# Nanobody swaps against a Polaribacter DUF1684 protein

The target is a DUF1684 domain-containing protein from Polaribacter, and the sequence used here may cover just one domain of it.

Target sequence: MVNAKLTKTENAPIFEMATTTDRKPLYKEYGILEFNIKGTNCTLTIYQSQAEAEDEKYKNYLFLPFTDDTSGEDSYGGGRYMDVFTTDEKPNGTIELNFNNTYNPYCAYNEKYSCPLTPRKNHLDIEIKAGVKVFKKH

The binding site spans helices, strands and loops, and mixes aromatic side chains with charged ones. The binder is a 115-residue nanobody (VHH).

Starting nanobody: EVQLVESGGGLVQTGDSLRLSCAASGSTFPFPNMAWFRQAPGKQRELVARVILEVPPQYADFAKVRFTISRDTAKQTVYLQMSSLRPEDTAVYYCAVRDDFRAYWGQGTQVTVSS

Predicted structure:
């Protein structure tokens, strides 16, 4: 687990997130996560789907796509996703990230699925060895 | 509209077993991503188990030995079989599914394990 400082982004514009298909789901930047792994300062932008933000039952669900130095080697080349919840933010403005709970985009397993493309700025210049690895069939 | 209804929670004693169910309606079951999460009082919501497509399930470390996620497409239901329950397993358990467009969550079912 890693403790990250979450700085929420006020008045973020709604944008169309690119996917592996023609689908363009609406997202906005929720905030920026800052954390340190083995002396390396890391930054990830975390996003909120507007379909979920408009529904009281689901508005606490955030989307964290990332790539790291294992992407395309020991892990899927398109990166991995992590689910994060706004209700997990602590009073001191931090949130715990558990990279053991990451998962592959569905299109890593079947290309007919439509997957959000990991934004280029969400690349970590380290190896995240925890979590799901590349799926290989024979 | 997709709706998820969890059931099977309750008050049990240490060492007991429970099977949680999550019935989906208004959906194209199975979902590409189906999971169980739990949240104990004062703790962060945590993954218990996840299955994506036909890939072997992912389990949290505490669940690897004692819990099993499964599904029944004919019944449009996701299960969590819990065995050897302990007081620290006391939590609200949530079913979650995700498709290409969004995630859906159930209301949760309370599991209370007394010593």
């Amino acid at each position: 687990m890693v403790n990250a400082k979450l700085t929420k982004t006020e008045n973020a514009p709604i944008f169309e997130m690119a996917t592996t298909t023609d689908r363009k789901p609406l997202y906005k930047e929720y905030g920026i996560l800052e954390f340190n792994i083995k002396g390396t300062n890391c930054t990830l932008t975390i996003y909120q789907s507007q379909a979920e933000a408009e529904d009281e039952k689901y508005k606490n669900y955030l989307f964290l796509p990332f790539t790291d130095d294992t992407s395309g080697e020991d892990s899927y080349g398109g990166g991995r996703y992590m689910d994060v919840f706004t209700t997990d933010e602590k009073p001191n403005g931090t949130i715990e990230l558990n990279f053991n709970n990451t998962y592959n985009p569905y299109c890593a397993y079947n290309e007919k699925y439509s997957c959000p493309l990991t934004p280029r700025k969400n690349h970590l210049d380290i190896e995240i060895k925890a979590g799901v690895k590349v799926f290989k069939k024979h | 509209e997709v709706q998820l209804v969890e059931s099977g929670g309750g008050l049990v004693q240490t060492g007991d077993s429970l099977r949680l169910s999550c019935a989906a309606s208004g959906s194209t079951f199975p979902f590409p991503n189906m999971a169980w999460f739990r949240q104990a009082p004062g703790k962060q919501r945590e993954l218990v188990a996840r299955v994506i497509l036909e890939v072997p399930p992912q389990y949290a470390d505490f669940a690897k030995v004692r819990f099993t996620i499964s599904r029944d497409t004919a019944k449009q239901t996701v299960y969590l079989q819990m065995s050897s329950l302990r007081p620290e397993d006391t939590a609200v358990y949530y079913c979650a599914v995700r498709d290409d467009f969004r995630a859906y969550w159930g209301q949760g079912t309370q599991v209370t394990v007394s010593s």

Numbering runs sequentially along each chain and follows no antibody scheme. The structures and binding outcomes here are all computed predictions, with no measurements behind them.

In the starting complex, CDR1 and CDR2 lie against target Y103, Y106, Y109 and Y113. CDR3 reaches target residues including R23, E52, Y58, Y61 and S114, while the framework meets target F85, D88, E96 and N101. Each design is made from, and compared with, the baseline: the best sequence so far, initially the starting nanobody.

## D100Y

The first design carries D100Y in CDR3, and predicted binding is reduced. The binder's aspartate rests against target S114 and hydrogen-bonds to that residue's backbone, while its own backbone bonds to target R23. The tyrosine variant cannot be placed reliably, so it is only an inference that a bulky ring suits this polar spot less well.

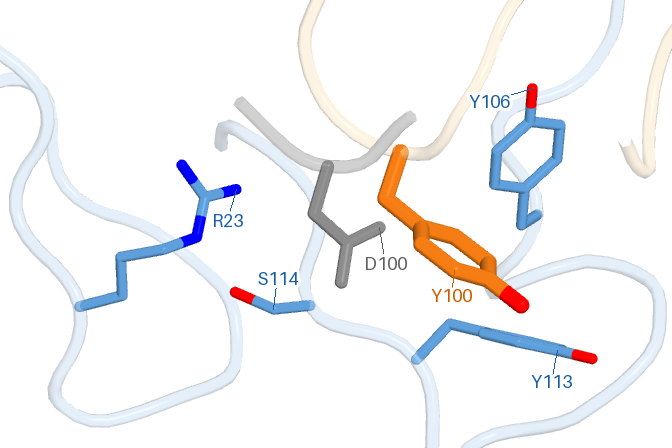
D100Y with target R23, Y106, Y113 and S114, showing the old side chain in gray, the new one in orange and target residues in blue. The close-ups each come from a single predicted structure, whose polar contacts are dashed; some don't hold up in repeat predictions, and the text doesn't count them.

## Y104D

With Y104D in CDR3, the nanobody underperforms the baseline in silico. Binder Y104 lies against target Y58, and a short, charged aspartate would offer that ring little surface. The modelled complex is too uncertain to confirm this explanation.

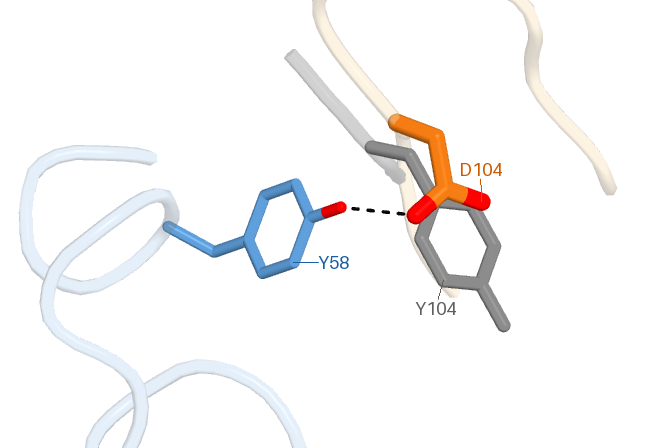
The Y104D swap beside target Y58.

## Y104L

Y104L, at the same position, reduces predicted binding. Leucine is hydrophobic but lacks the flat ring that tyrosine presents to target Y58, so hydrophobicity alone may be insufficient. No dependable structure shows the new contacts, and the starting nanobody remains the baseline.

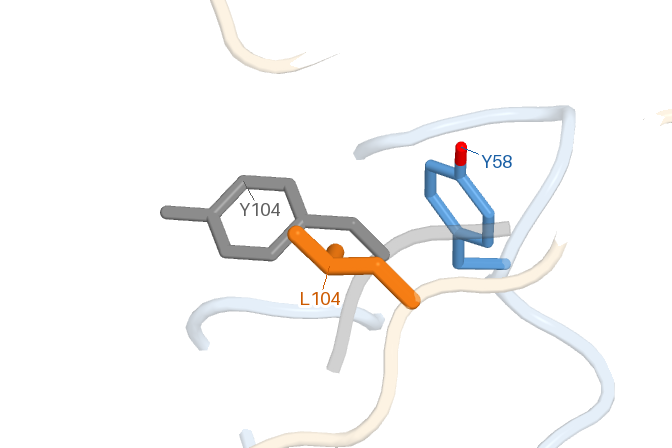
The Y104L swap beside target Y58.

## R98K and D100E

This design pairs two CDR3 swaps, R98K and D100E, and outperforms the baseline in silico. Binder R98 forms a salt bridge with target E52, hydrogen-bonds to Y61 and touches Y61 and Y106. Lysine keeps the Y61 contacts but trades the others for a salt bridge to target D83 and a hydrogen bond to target Y103.

Binder E100, one methylene longer than aspartate, retains the hydrogen bonds to target R23 and S114 and now leans on Y113. Binder I52 also gains contact with target Y106. Keeping both charges while altering their reach plausibly improves the fit, but neither swap can be credited alone. Both carry forward.

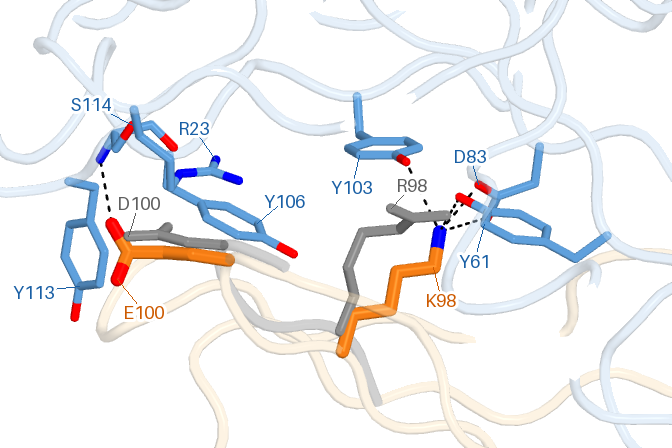
R98K and D100E among target R23, Y61, D83, Y103, Y106, Y113 and S114.

## I52L

Predicted binding is sharply reduced by I52L in CDR2. In the baseline, the isoleucine nestles against target Y103, Y106 and Y109. Leucine is the same size but branches farther from the backbone, which suggests that this tyrosine cluster is sensitive to shape. The variant yields no trustworthy arrangement to inspect, and I52 stays.

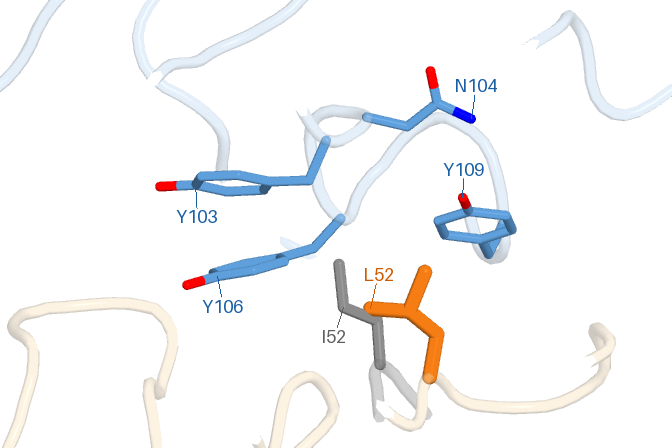
I52L with target Y103, N104, Y106 and Y109.

## Y104H

The Y104H design underperforms the baseline in silico by a wide margin. Histidine is aromatic, but smaller and more polar than the tyrosine that meets target Y58, and may be a poor substitute for that reason. Its own contacts cannot be assigned with confidence.

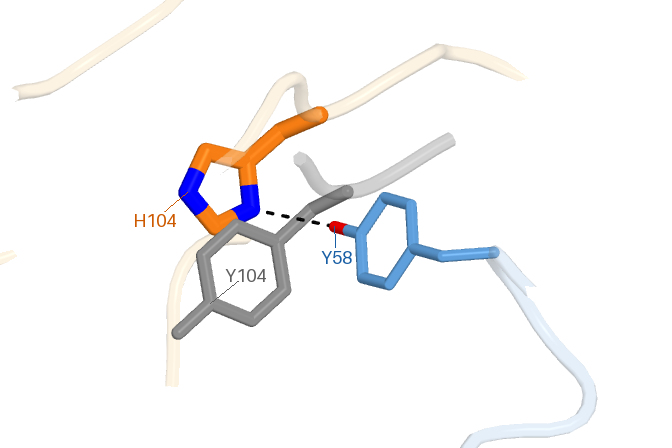
The Y104H swap beside target Y58.

## L53V

L53V in CDR2 leaves predicted binding reduced. The baseline leucine spans target Y106, Y109 and Y113, whereas valine reaches only Y113. Binder I52 also loses target Y106, and binder R102 loses target A51. Valine is probably too short to cover these rings.

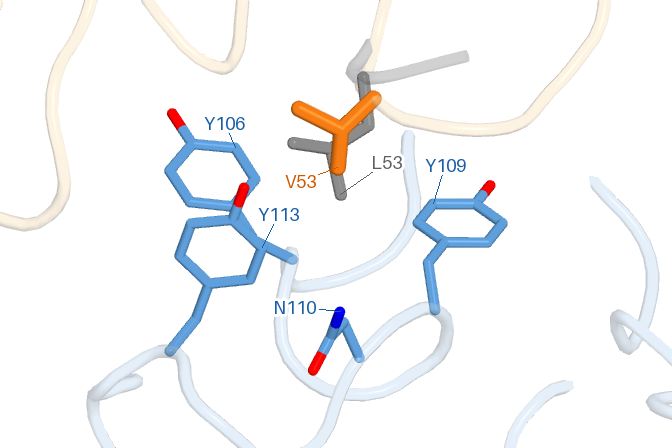
L53V with target Y106, Y109, N110 and Y113.

## L53W and F101E

Combining L53W in CDR2 with F101E in CDR3 gives a design that underperforms in silico. Tryptophan keeps target Y109 and Y113 but misses Y106, while glutamate replaces phenylalanine's packing against target R23 with a salt bridge. Elsewhere, binder P32, K98 and R102 lose their packing against target Y113, Y61 and A51, respectively. The large indole may unsettle the interface, but the effects of the two swaps cannot be separated. Neither is kept.

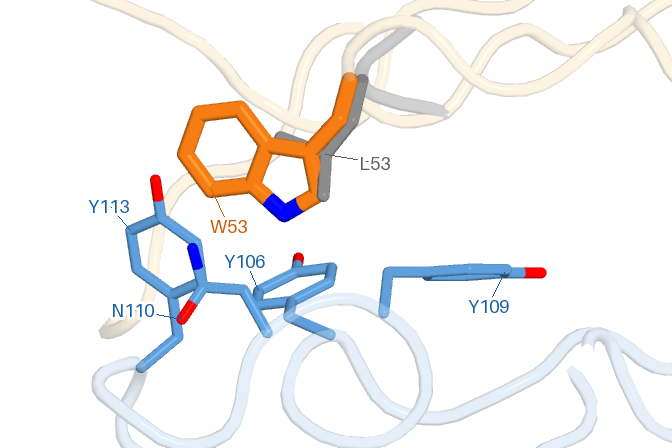
L53W with target Y106, Y109, N110 and Y113.

## P32I

With P32I in CDR1, predicted binding is greatly improved. Proline and isoleucine both touch target Y106 and Y113, and neighbouring binder N33 now hydrogen-bonds to target Y106. Meanwhile, binder F37 and K98 lose packing against target F85 and Y61, respectively, and binder E100 loses its backbone bond to target R23.

These contacts alone do not explain so large a gain. Isoleucine may fit the rings more closely, or removing proline may let the loop settle differently. P32I joins the baseline.

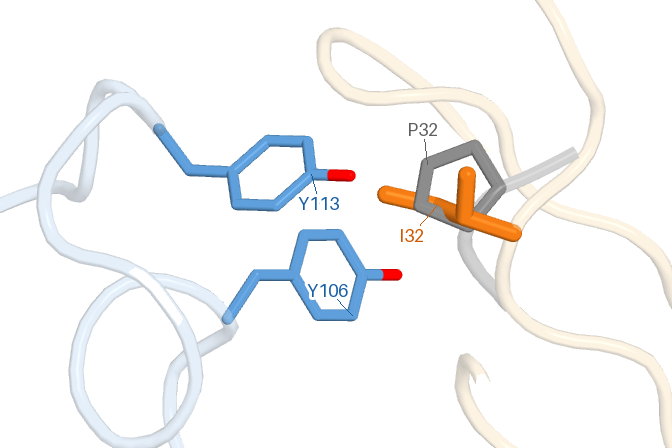
P32I beside target Y106 and Y113.

## I32W

I32W, at the same CDR1 position, strongly reduces predicted binding. Tryptophan still meets target Y106 and Y113, but the hydrogen bonds from binder N33 to target Y106 and from binder R102 to the backbone of target A51 disappear. So does the contact between binder W105 and target N60. Such scattered losses suggest that an oversized side chain shifts the whole nanobody.

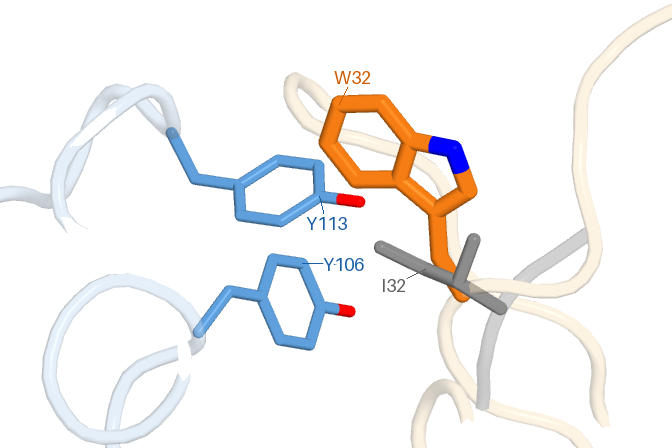
I32W beside target Y106 and Y113.

## F101Y

After F101Y in CDR3, predicted binding is essentially unchanged. Either ring rests against target R23, and the added hydroxyl finds no new partner on the target. The baseline keeps F101.

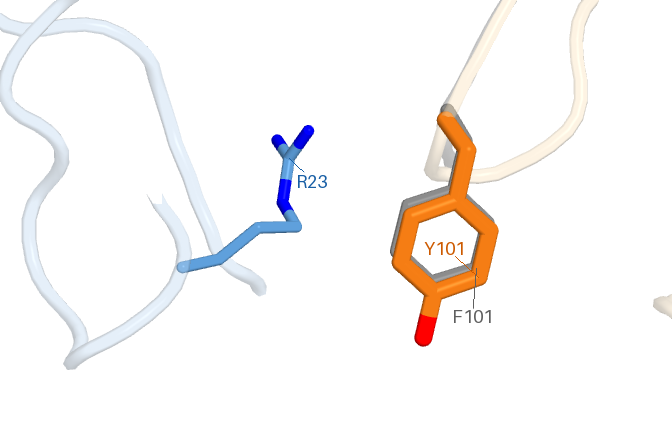
F101Y next to target R23.

## N33H

The design bearing N33H in CDR1 outperforms the baseline in silico. Like asparagine, histidine both touches and hydrogen-bonds to target Y106, and it also reaches target Y103. Its ring appears to add packing surface while preserving the polar interaction. Although binder W105 loses contact with target N60, this design becomes the baseline.

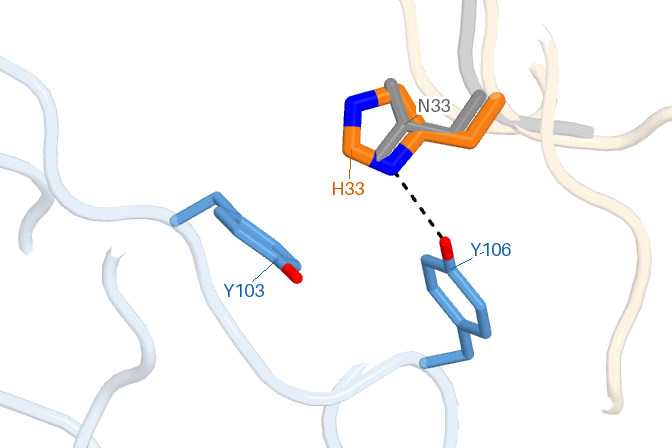
N33H with target Y103 and Y106.

## A103H

Predicted binding is reduced when CDR3 takes A103H. Histidine preserves alanine's backbone hydrogen bond to target E52 and its contact with target Y61, and adds a side-chain bond to E52. However, binder Q39 loses a hydrogen bond to target D88, and binder R50 loses its salt bridge to target D83. Making room for the ring may cost more elsewhere than it gains locally.

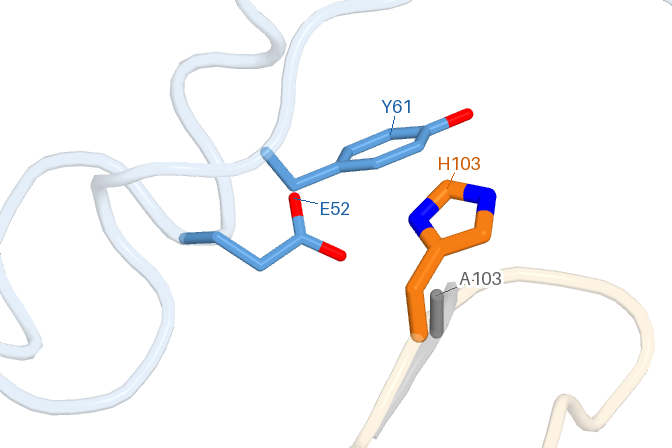
A103H with target E52 and Y61.

## E100I

E100I in CDR3 makes the nanobody underperform heavily in silico. Isoleucine maintains the contact with target Y113, but its side chain cannot replace glutamate's hydrogen bond to the backbone of target S114. Together with D100Y, this points to a preference for a carboxylate here.

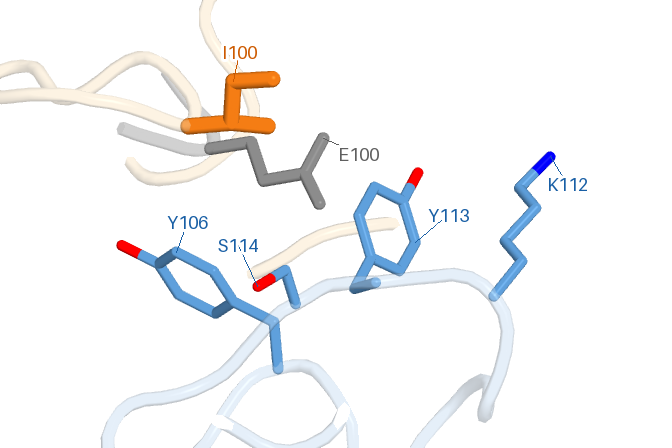
E100I with target Y106, K112, Y113 and S114.

## Y104I

The Y104I swap reduces predicted binding. Where tyrosine lies against target Y58, isoleucine makes no consistent contact with the target, and the bond from binder Q39 to target D88 is also lost. Every replacement tried here fares worse, consistent with a need for tyrosine's broad ring.

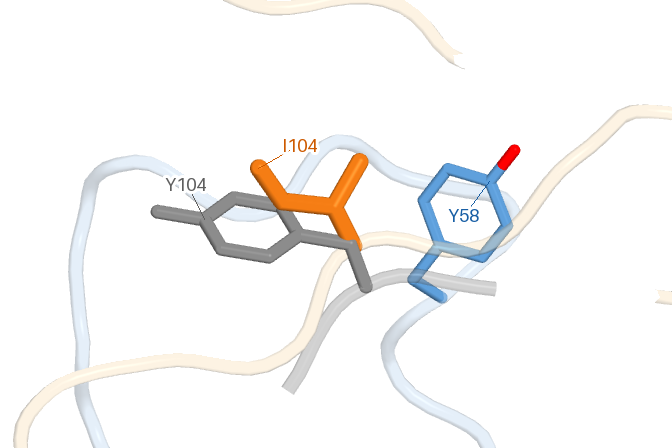
The Y104I swap beside target Y58.

## The resulting nanobody and the target's preferences

The best design carries P32I, N33H, R98K and D100E. It far outperforms the starting nanobody in silico, and its interface is predicted with confidence.

Final nanobody: EVQLVESGGGLVQTGDSLRLSCAASGSTFPFIHMAWFRQAPGKQRELVARVILEVPPQYADFAKVRFTISRDTAKQTVYLQMSSLRPEDTAVYYCAVKDEFRAYWGQGTQVTVSS

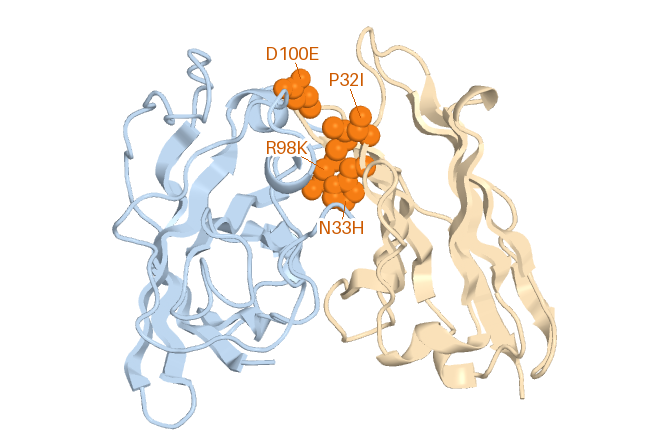
The whole final complex, with the target in pale blue, the binder in pale orange and the side chains that differ from the start as orange spheres.

The predictions favor closely fitted side chains against target Y103, Y106, Y109 and Y113. On the binder, that means isoleucine at 32 and 52, leucine at 53, and histidine at 33 to combine packing with a hydrogen bond.

In CDR3, they favor lysine at 98 together with glutamate at 100, the first reaching target D83 and Y103 and the second target Y113 and the S114 backbone. Binder position 101 accepts phenylalanine or tyrosine against target R23, position 103 does better with a small alanine than with histidine, and position 104 prefers tyrosine against target Y58. Binder R50 in CDR2 and the framework residues facing target F85 and D88 also form part of the modelled interface, though no swap tests them.

The changes to avoid, on these predictions, are tryptophan at binder position 32, altered branching at 52, shortening at 53, loss of the acid at 100 and replacement of the tyrosine at 104. A new local contact is best judged alongside what happens across the rest of the interface.